Minibinder variants against an alphaproteobacterial cupin

The binder covered a surface of the cupin made up of a glycine-containing strand, neighbouring strands and several loops, one of them acidic. The second strand of the 64-residue binder lay along the glycine-containing strand. All structures and binding effects described here were computed, and none was measured.

Target sequence: MAATVVDRFIDEVRSAVAEAPDAAAAVDRVVPLMRTLAGDRSWIRPEYYEVDADQGFGIVVLHEEPQDGFLVETICWAPGRGVAPHDHRTWGVVIGLDGREVNVDWRRLDDGKVPGRATLETAAETVVEQGVVKTFAPADIHSIRNASDRPSLSLHVYGRNLAKLDRSEFNPLAGTEAPCPKRAKKQANTE

Starting binder sequence: MKRRRWLVYLFSERGSRIFSIEAPADIDLDDWTLALVERFRRFLRGLNGGPMKVEPDNVSILPA

Backbone model:
Amino acid sequence: MAATVVDRFIDEVRSAVAEAPDAAAAVDRVVPLMRTLAGDRSWIRPEYYEVDADQGFGIVVLHEEPQDGFLVETICWAPGRGVAPHDHRTWGVVIGLDGREVNVDWRRLDDGKVPGRATLETAAETVVEQGVVKTFAPADIHSIRNASDRPSLSLHVYGRNLAKLDRSEFNPLAGTEAPCPKRAKKQANTE
Amino acid sequence: MKRRRWLVYLFSERGSRIFSIEAPADIDLDDWTLALVERFRRFLRGLNGGPMKVEPDNVSILPA
């Protein structure tokens, strides 16, 4: 049975991460692999566009590397939905696959020493559409919105499984920081 | 008049939800917050099945 293009991508990411001396090198090595996969539409399935009505987006897990290794997933954002500012506590690479989503980078202005408090300001906006890449250092804070009338789809690779990390979510108007809520996720169909 | 996109955050004990909504650029944000509270109460009842408090302090509106 022939390996799928996604299987080959996962093997390539595994090698790239294993050879990388640090997070920045891992990101640099993973980006071109993501560009290659994003240029091939054959692996994108209708299930990747399914959305959880409460959270406003759908996550499909394509791969979880053993021993708390890297994570590969797709995210589909329903029209008019998004996610509040949050961090990942690991490196990340995102590439647009379909539609448009707006990524907002946030700068933290406080020193993090007052529990539950955080002062943020916007730093940059990037429209993520097919082929556009965003990268994240572990402490980077960002939010996403789909301001269009169509779904948006993106491919994500993170250095560790996000479900196992104590990440933060932020309310920039109230100046607060709280634990990031668990996200509803699905596993990719392997049958 | 002129319309613009707004970011509407619903913050609750279960985390946040964000909506990108087009509305008049000169909308009265206090009045709109009260209207949104009622819309969010209906939205959450339809999805979650249990009681969930939504008050004006749970709603934040930012220009997009």

Each round tested a variant of the parent sequence, meaning the best design up to that point. All substitutions were in the binder.

1. F19→L replaced a second-strand phenylalanine that rested against target R81. The variant, modelled in complex with the target, was seemingly a weaker binder, and F19 stayed. It could not be placed reliably on the target, so its contacts were unknown. An aromatic ring may suit the flat, charged end of arginine better than leucine does.

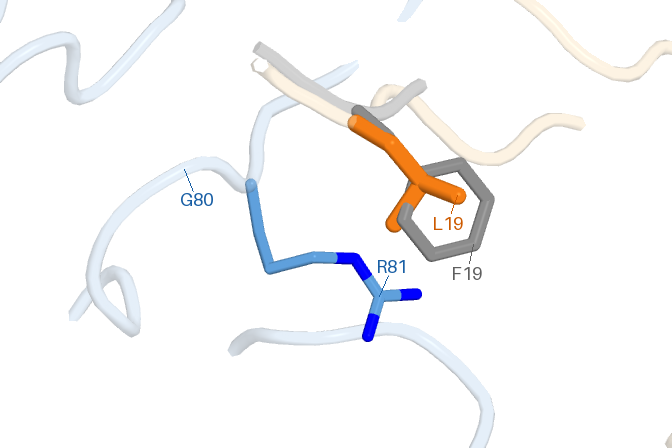
F19→L beside target G80 and R81, with the old side chain in gray, the new one in orange and target residues in blue. The close-ups each come from a single predicted structure, whose polar contacts are dashed; only those that persist from model to model count as bonds in the text.

2. I18→D changed the adjacent isoleucine, which lay against target G82 and V83 and hydrogen-bonded through its backbone to target R81. Predicted affinity moved sharply downward, and the substitution was dropped. No dependable binding arrangement emerged, possibly because covering this nonpolar patch would strip water from the aspartate's charge.

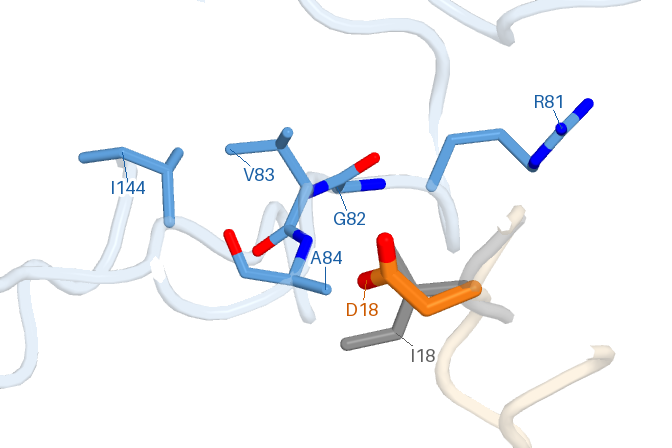
I18→D, overlaid on the parent's pose, with target R81, G82, V83, A84 and I144.

3. S20→I altered a second-strand serine that touched target G80 and shared a backbone hydrogen bond with it. The computed effect on affinity was beneficial, and the variant became the parent sequence. Isoleucine kept those contacts and also reached target R145 and A147, so it probably helped by covering surface that serine left open.

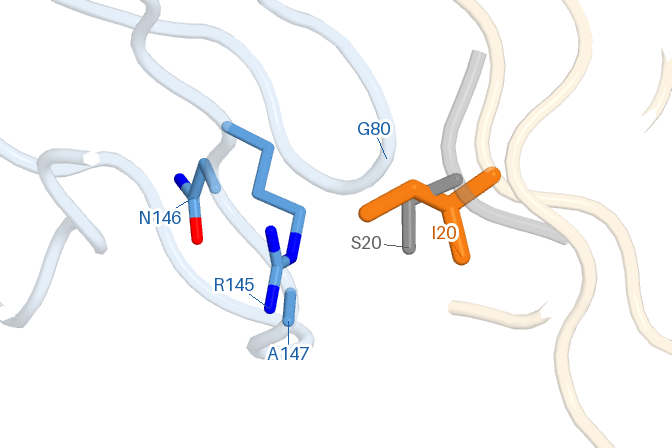
S20→I with target G80, R145, N146 and A147.

4. I18→E and I61→W were tested together. Binder I18 now lay across target G82, V83 and A84, while I61, on the third strand, only grazed target L173. The modelled variant appeared to be a much weaker binder and was set aside. Its placement was uncertain. An acid at position 18 was the likelier cause, given round 2, but the tryptophan was never tested alone.

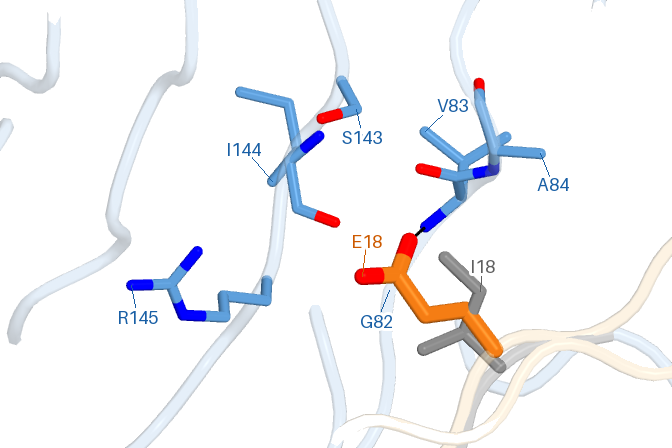
I18→E with target G82, V83, A84, S143, I144 and R145.

5. I20→H replaced the isoleucine that contacted target G80, R145 and A147. Expected affinity moved downward, so I20 remained. Histidine kept the same partners and added a hydrogen bond to the backbone of target G80, but binder I18 lost touch with target A84. The polar ring may have fitted less well and shifted the strand.

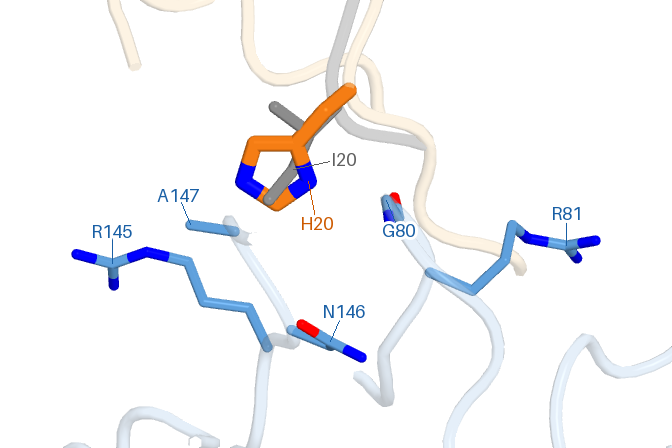
I20→H with target G80, R81, R145, N146 and A147.

6. R17→Q changed a second-strand arginine that lay against target D54, formed a salt bridge with it and hydrogen-bonded to its backbone, while sitting near the positive target R81. The predicted effect on affinity was strongly beneficial, and Q17 entered the parent sequence. Glutamine kept the bond to the D54 backbone, touched target Q55 and hydrogen-bonded to R81. Among other shifts, binder R14 gained contacts with target D54 and R183, and binder Y9 with target P172. Exchanging charge repulsion for a hydrogen bond probably outweighed the lost salt bridge.

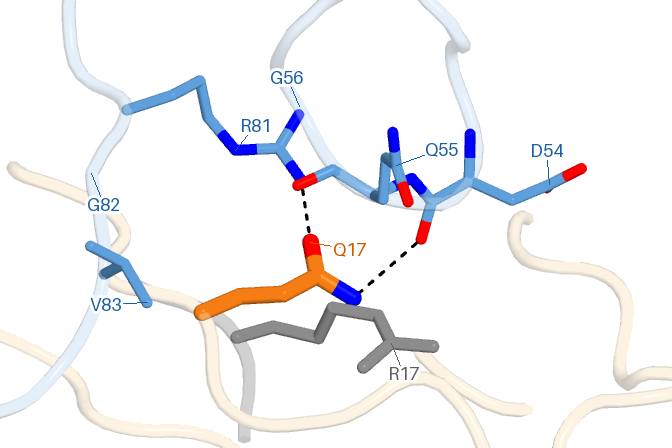
R17→Q with target D54, Q55, G56 and R81.

7. Q17→E put an acid in place of the amide linking target D54, Q55 and R81. In the modelled complex, the variant seemed a far weaker binder, and Q17 was retained. Glutamate formed a salt bridge with R81 but lost the other links, and binder R14 let go of target D54 and R183. Glutamate cannot donate a side-chain hydrogen bond, and the acidic loop probably repelled it.

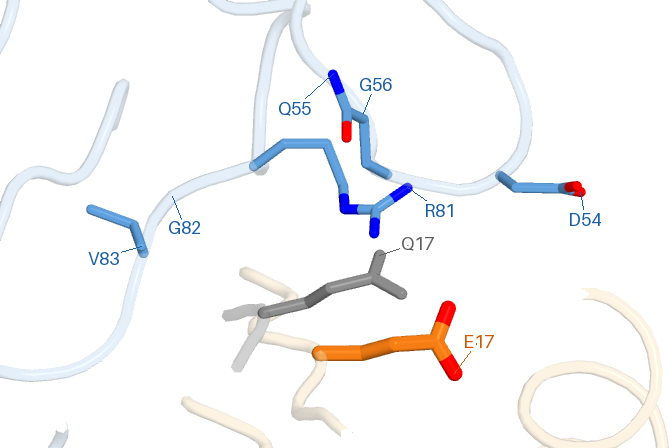
Q17→E with target D54, Q55, G56 and R81.

8. L7→F and Q17→H changed a first-strand leucine that brushed target R145 and the glutamine between target D54 and R81. Computed affinity fell steeply, and neither was kept. Phenylalanine settled against R145, while histidine held on to target D54 and Q55 but made no bond to R81. Binder Y9, F11 and R14 also lost some packing. The missing R81 bond may have mattered, although the substitutions were not tested separately.

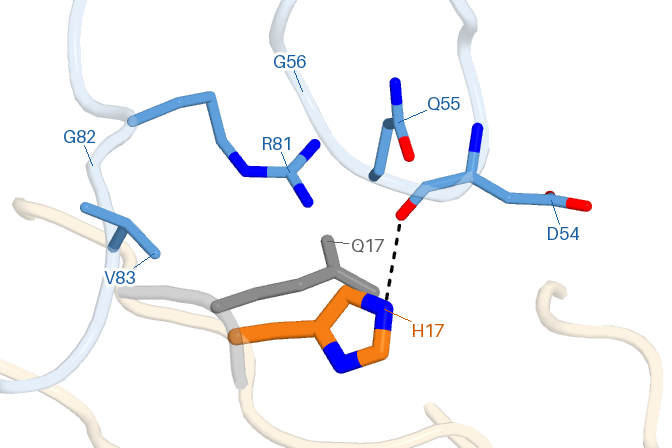
Q17→H with target D54, Q55, G56 and R81.

9. R45→K and L62→E altered a loop arginine whose backbone hydrogen-bonded to target D54 and a third-strand leucine resting on target L173. The expected effect on affinity was beneficial, and both joined the parent sequence. Lysine kept the bond and also leaned on D54, glutamate still touched L173, and binder Y9 gained contact with L173. The added packing may explain the gain, but neither substitution could be credited alone.

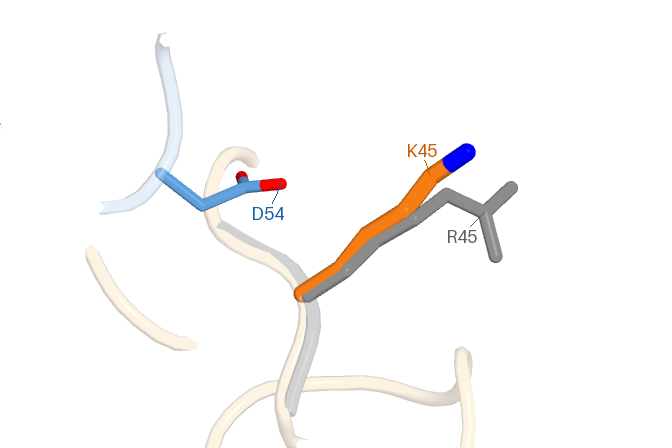
R45→K with target D54.

10. R5→E reversed the charge of a first-strand residue that hydrogen-bonded to the backbone of target A147. Modelled with the target, the variant was seemingly no different as a binder, and the parent sequence kept R5. Glutamate made no lasting contact, which suggested that the original bond contributed little.

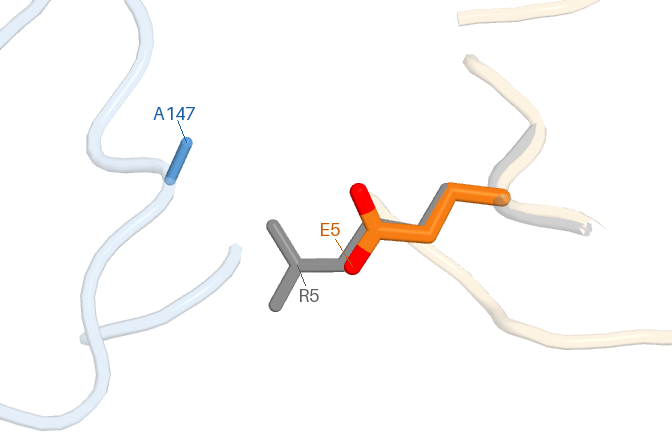
R5→E with target A147.

11. I18→E and E62→R changed the isoleucine spanning target G82, V83 and A84 and the glutamate on target L173. Predicted affinity dropped a long way, and the pair was discarded. E18 kept a backbone hydrogen bond with G82 but lost A84, while R62 still touched L173. Binder F11 also lost target E169 and F170. As in rounds 2 and 4, charge on the nonpolar patch was a plausible cause, though R62 may have contributed.

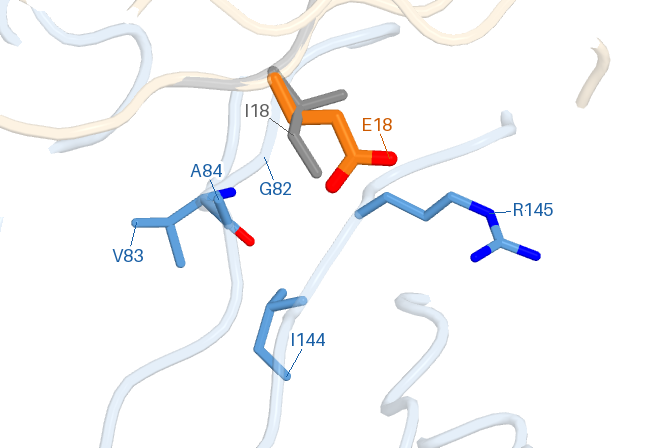
I18→E with target G82, V83, A84, I144 and R145.

12. I18→F placed an aromatic ring where isoleucine covered target G82, V83 and A84. The computed effect on affinity was strongly detrimental, so I18 stayed. Phenylalanine kept the backbone pairing with G82 and reached target R81 and R145, but gave up A84. Nonpolar character alone was apparently not enough, and the site seemed to prefer isoleucine's compact, branched shape.

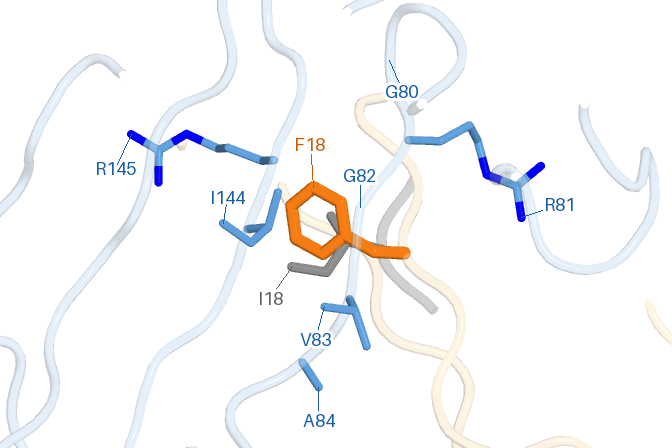
I18→F with target R81, G82, V83, A84 and R145.

13. R5→K and F11→R changed the first strand, where R5 bonded to the backbone of target A147 and F11 nestled among target A84, E169, F170 and N171. The modelled variant looked a much weaker binder and was not carried forward. Lysine only skimmed A147, and arginine only skimmed E169. Since position 5 had tolerated a charge reversal, losing the ring was the more likely cause.

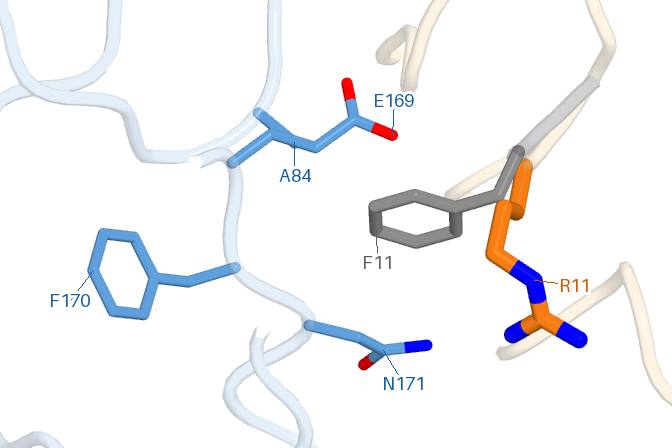
F11→R with target A84, E169, F170 and N171.

14. S16→F replaced a second-strand serine that sat against target A84, within a hydrogen-bond network involving target A84, E169 and R183. Expected affinity moved far downward, and S16 was kept. The variant had no reliable position on the target. A bulky ring without a hydroxyl probably could neither fit this space nor maintain the network.

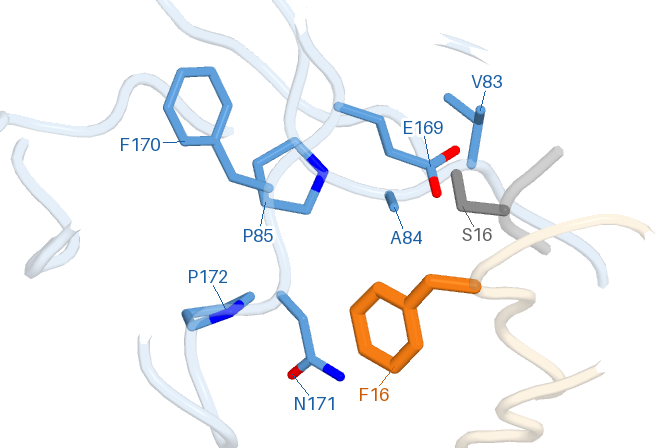
S16→F with target V83, A84, P85 and E169 to P172.

15. F11→K exchanged the ring lying among target A84, E169, F170 and N171 for a flexible, charged chain. The predicted effect on affinity was strongly detrimental, and the parent sequence was unchanged. Lysine made only glancing contact with target E169 and A178, and the contacts of binder R5 and S16 were disturbed. As with arginine, a positive charge near E169 apparently could not replace aromatic packing.

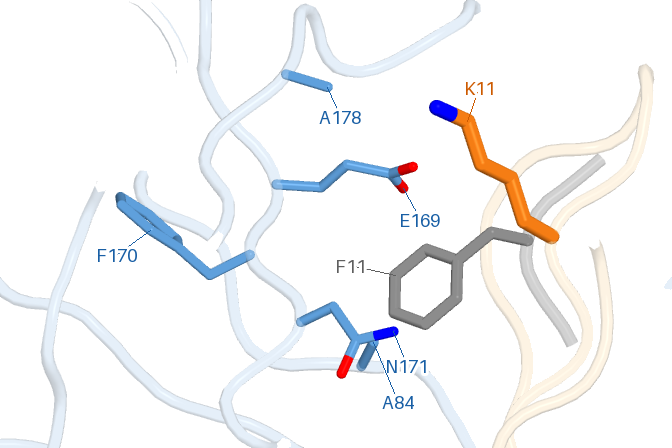
F11→K with target A84, E169, F170, N171 and A178.

The best design overall was the round 9 variant, carrying R17→Q, S20→I, R45→K and L62→E. It was predicted to bind far better than the starting design, and its interface was modelled with confidence.

Final binder sequence: MKRRRWLVYLFSERGSQIFIIEAPADIDLDDWTLALVERFRRFLKGLNGGPMKVEPDNVSIEPA

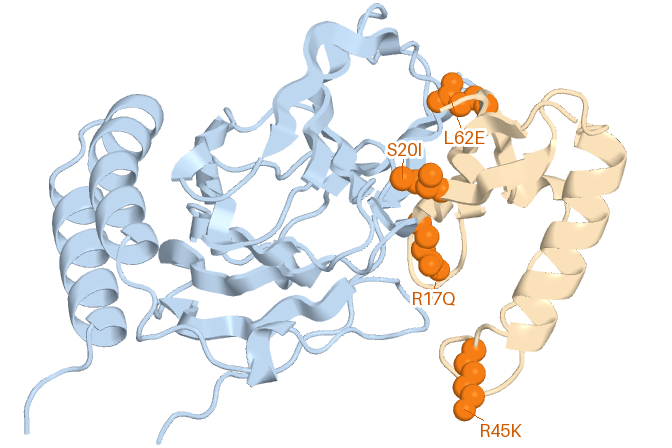
The final complex, with the target in pale blue, the binder in pale orange and side chains that differ from the start as orange spheres.

The predictions favored a binder whose second strand paired with the backbone of target G80 and G82. Along that strand, they preferred a small hydrogen-bonding serine at 16, a neutral glutamine at 17 linking target D54 and R81, branched nonpolar isoleucines at 18 and 20, and an aromatic ring at 19 against target R81. Another ring at binder position 11 suited the surface around target F170. Binder K45 and E62 were favored as a pair, while position 5 seemed to matter little. The predictions argued against either charge at 17, acids or a large ring at 18, positive side chains at 11, bulk at 16, leucine at 19 and histidine at 20.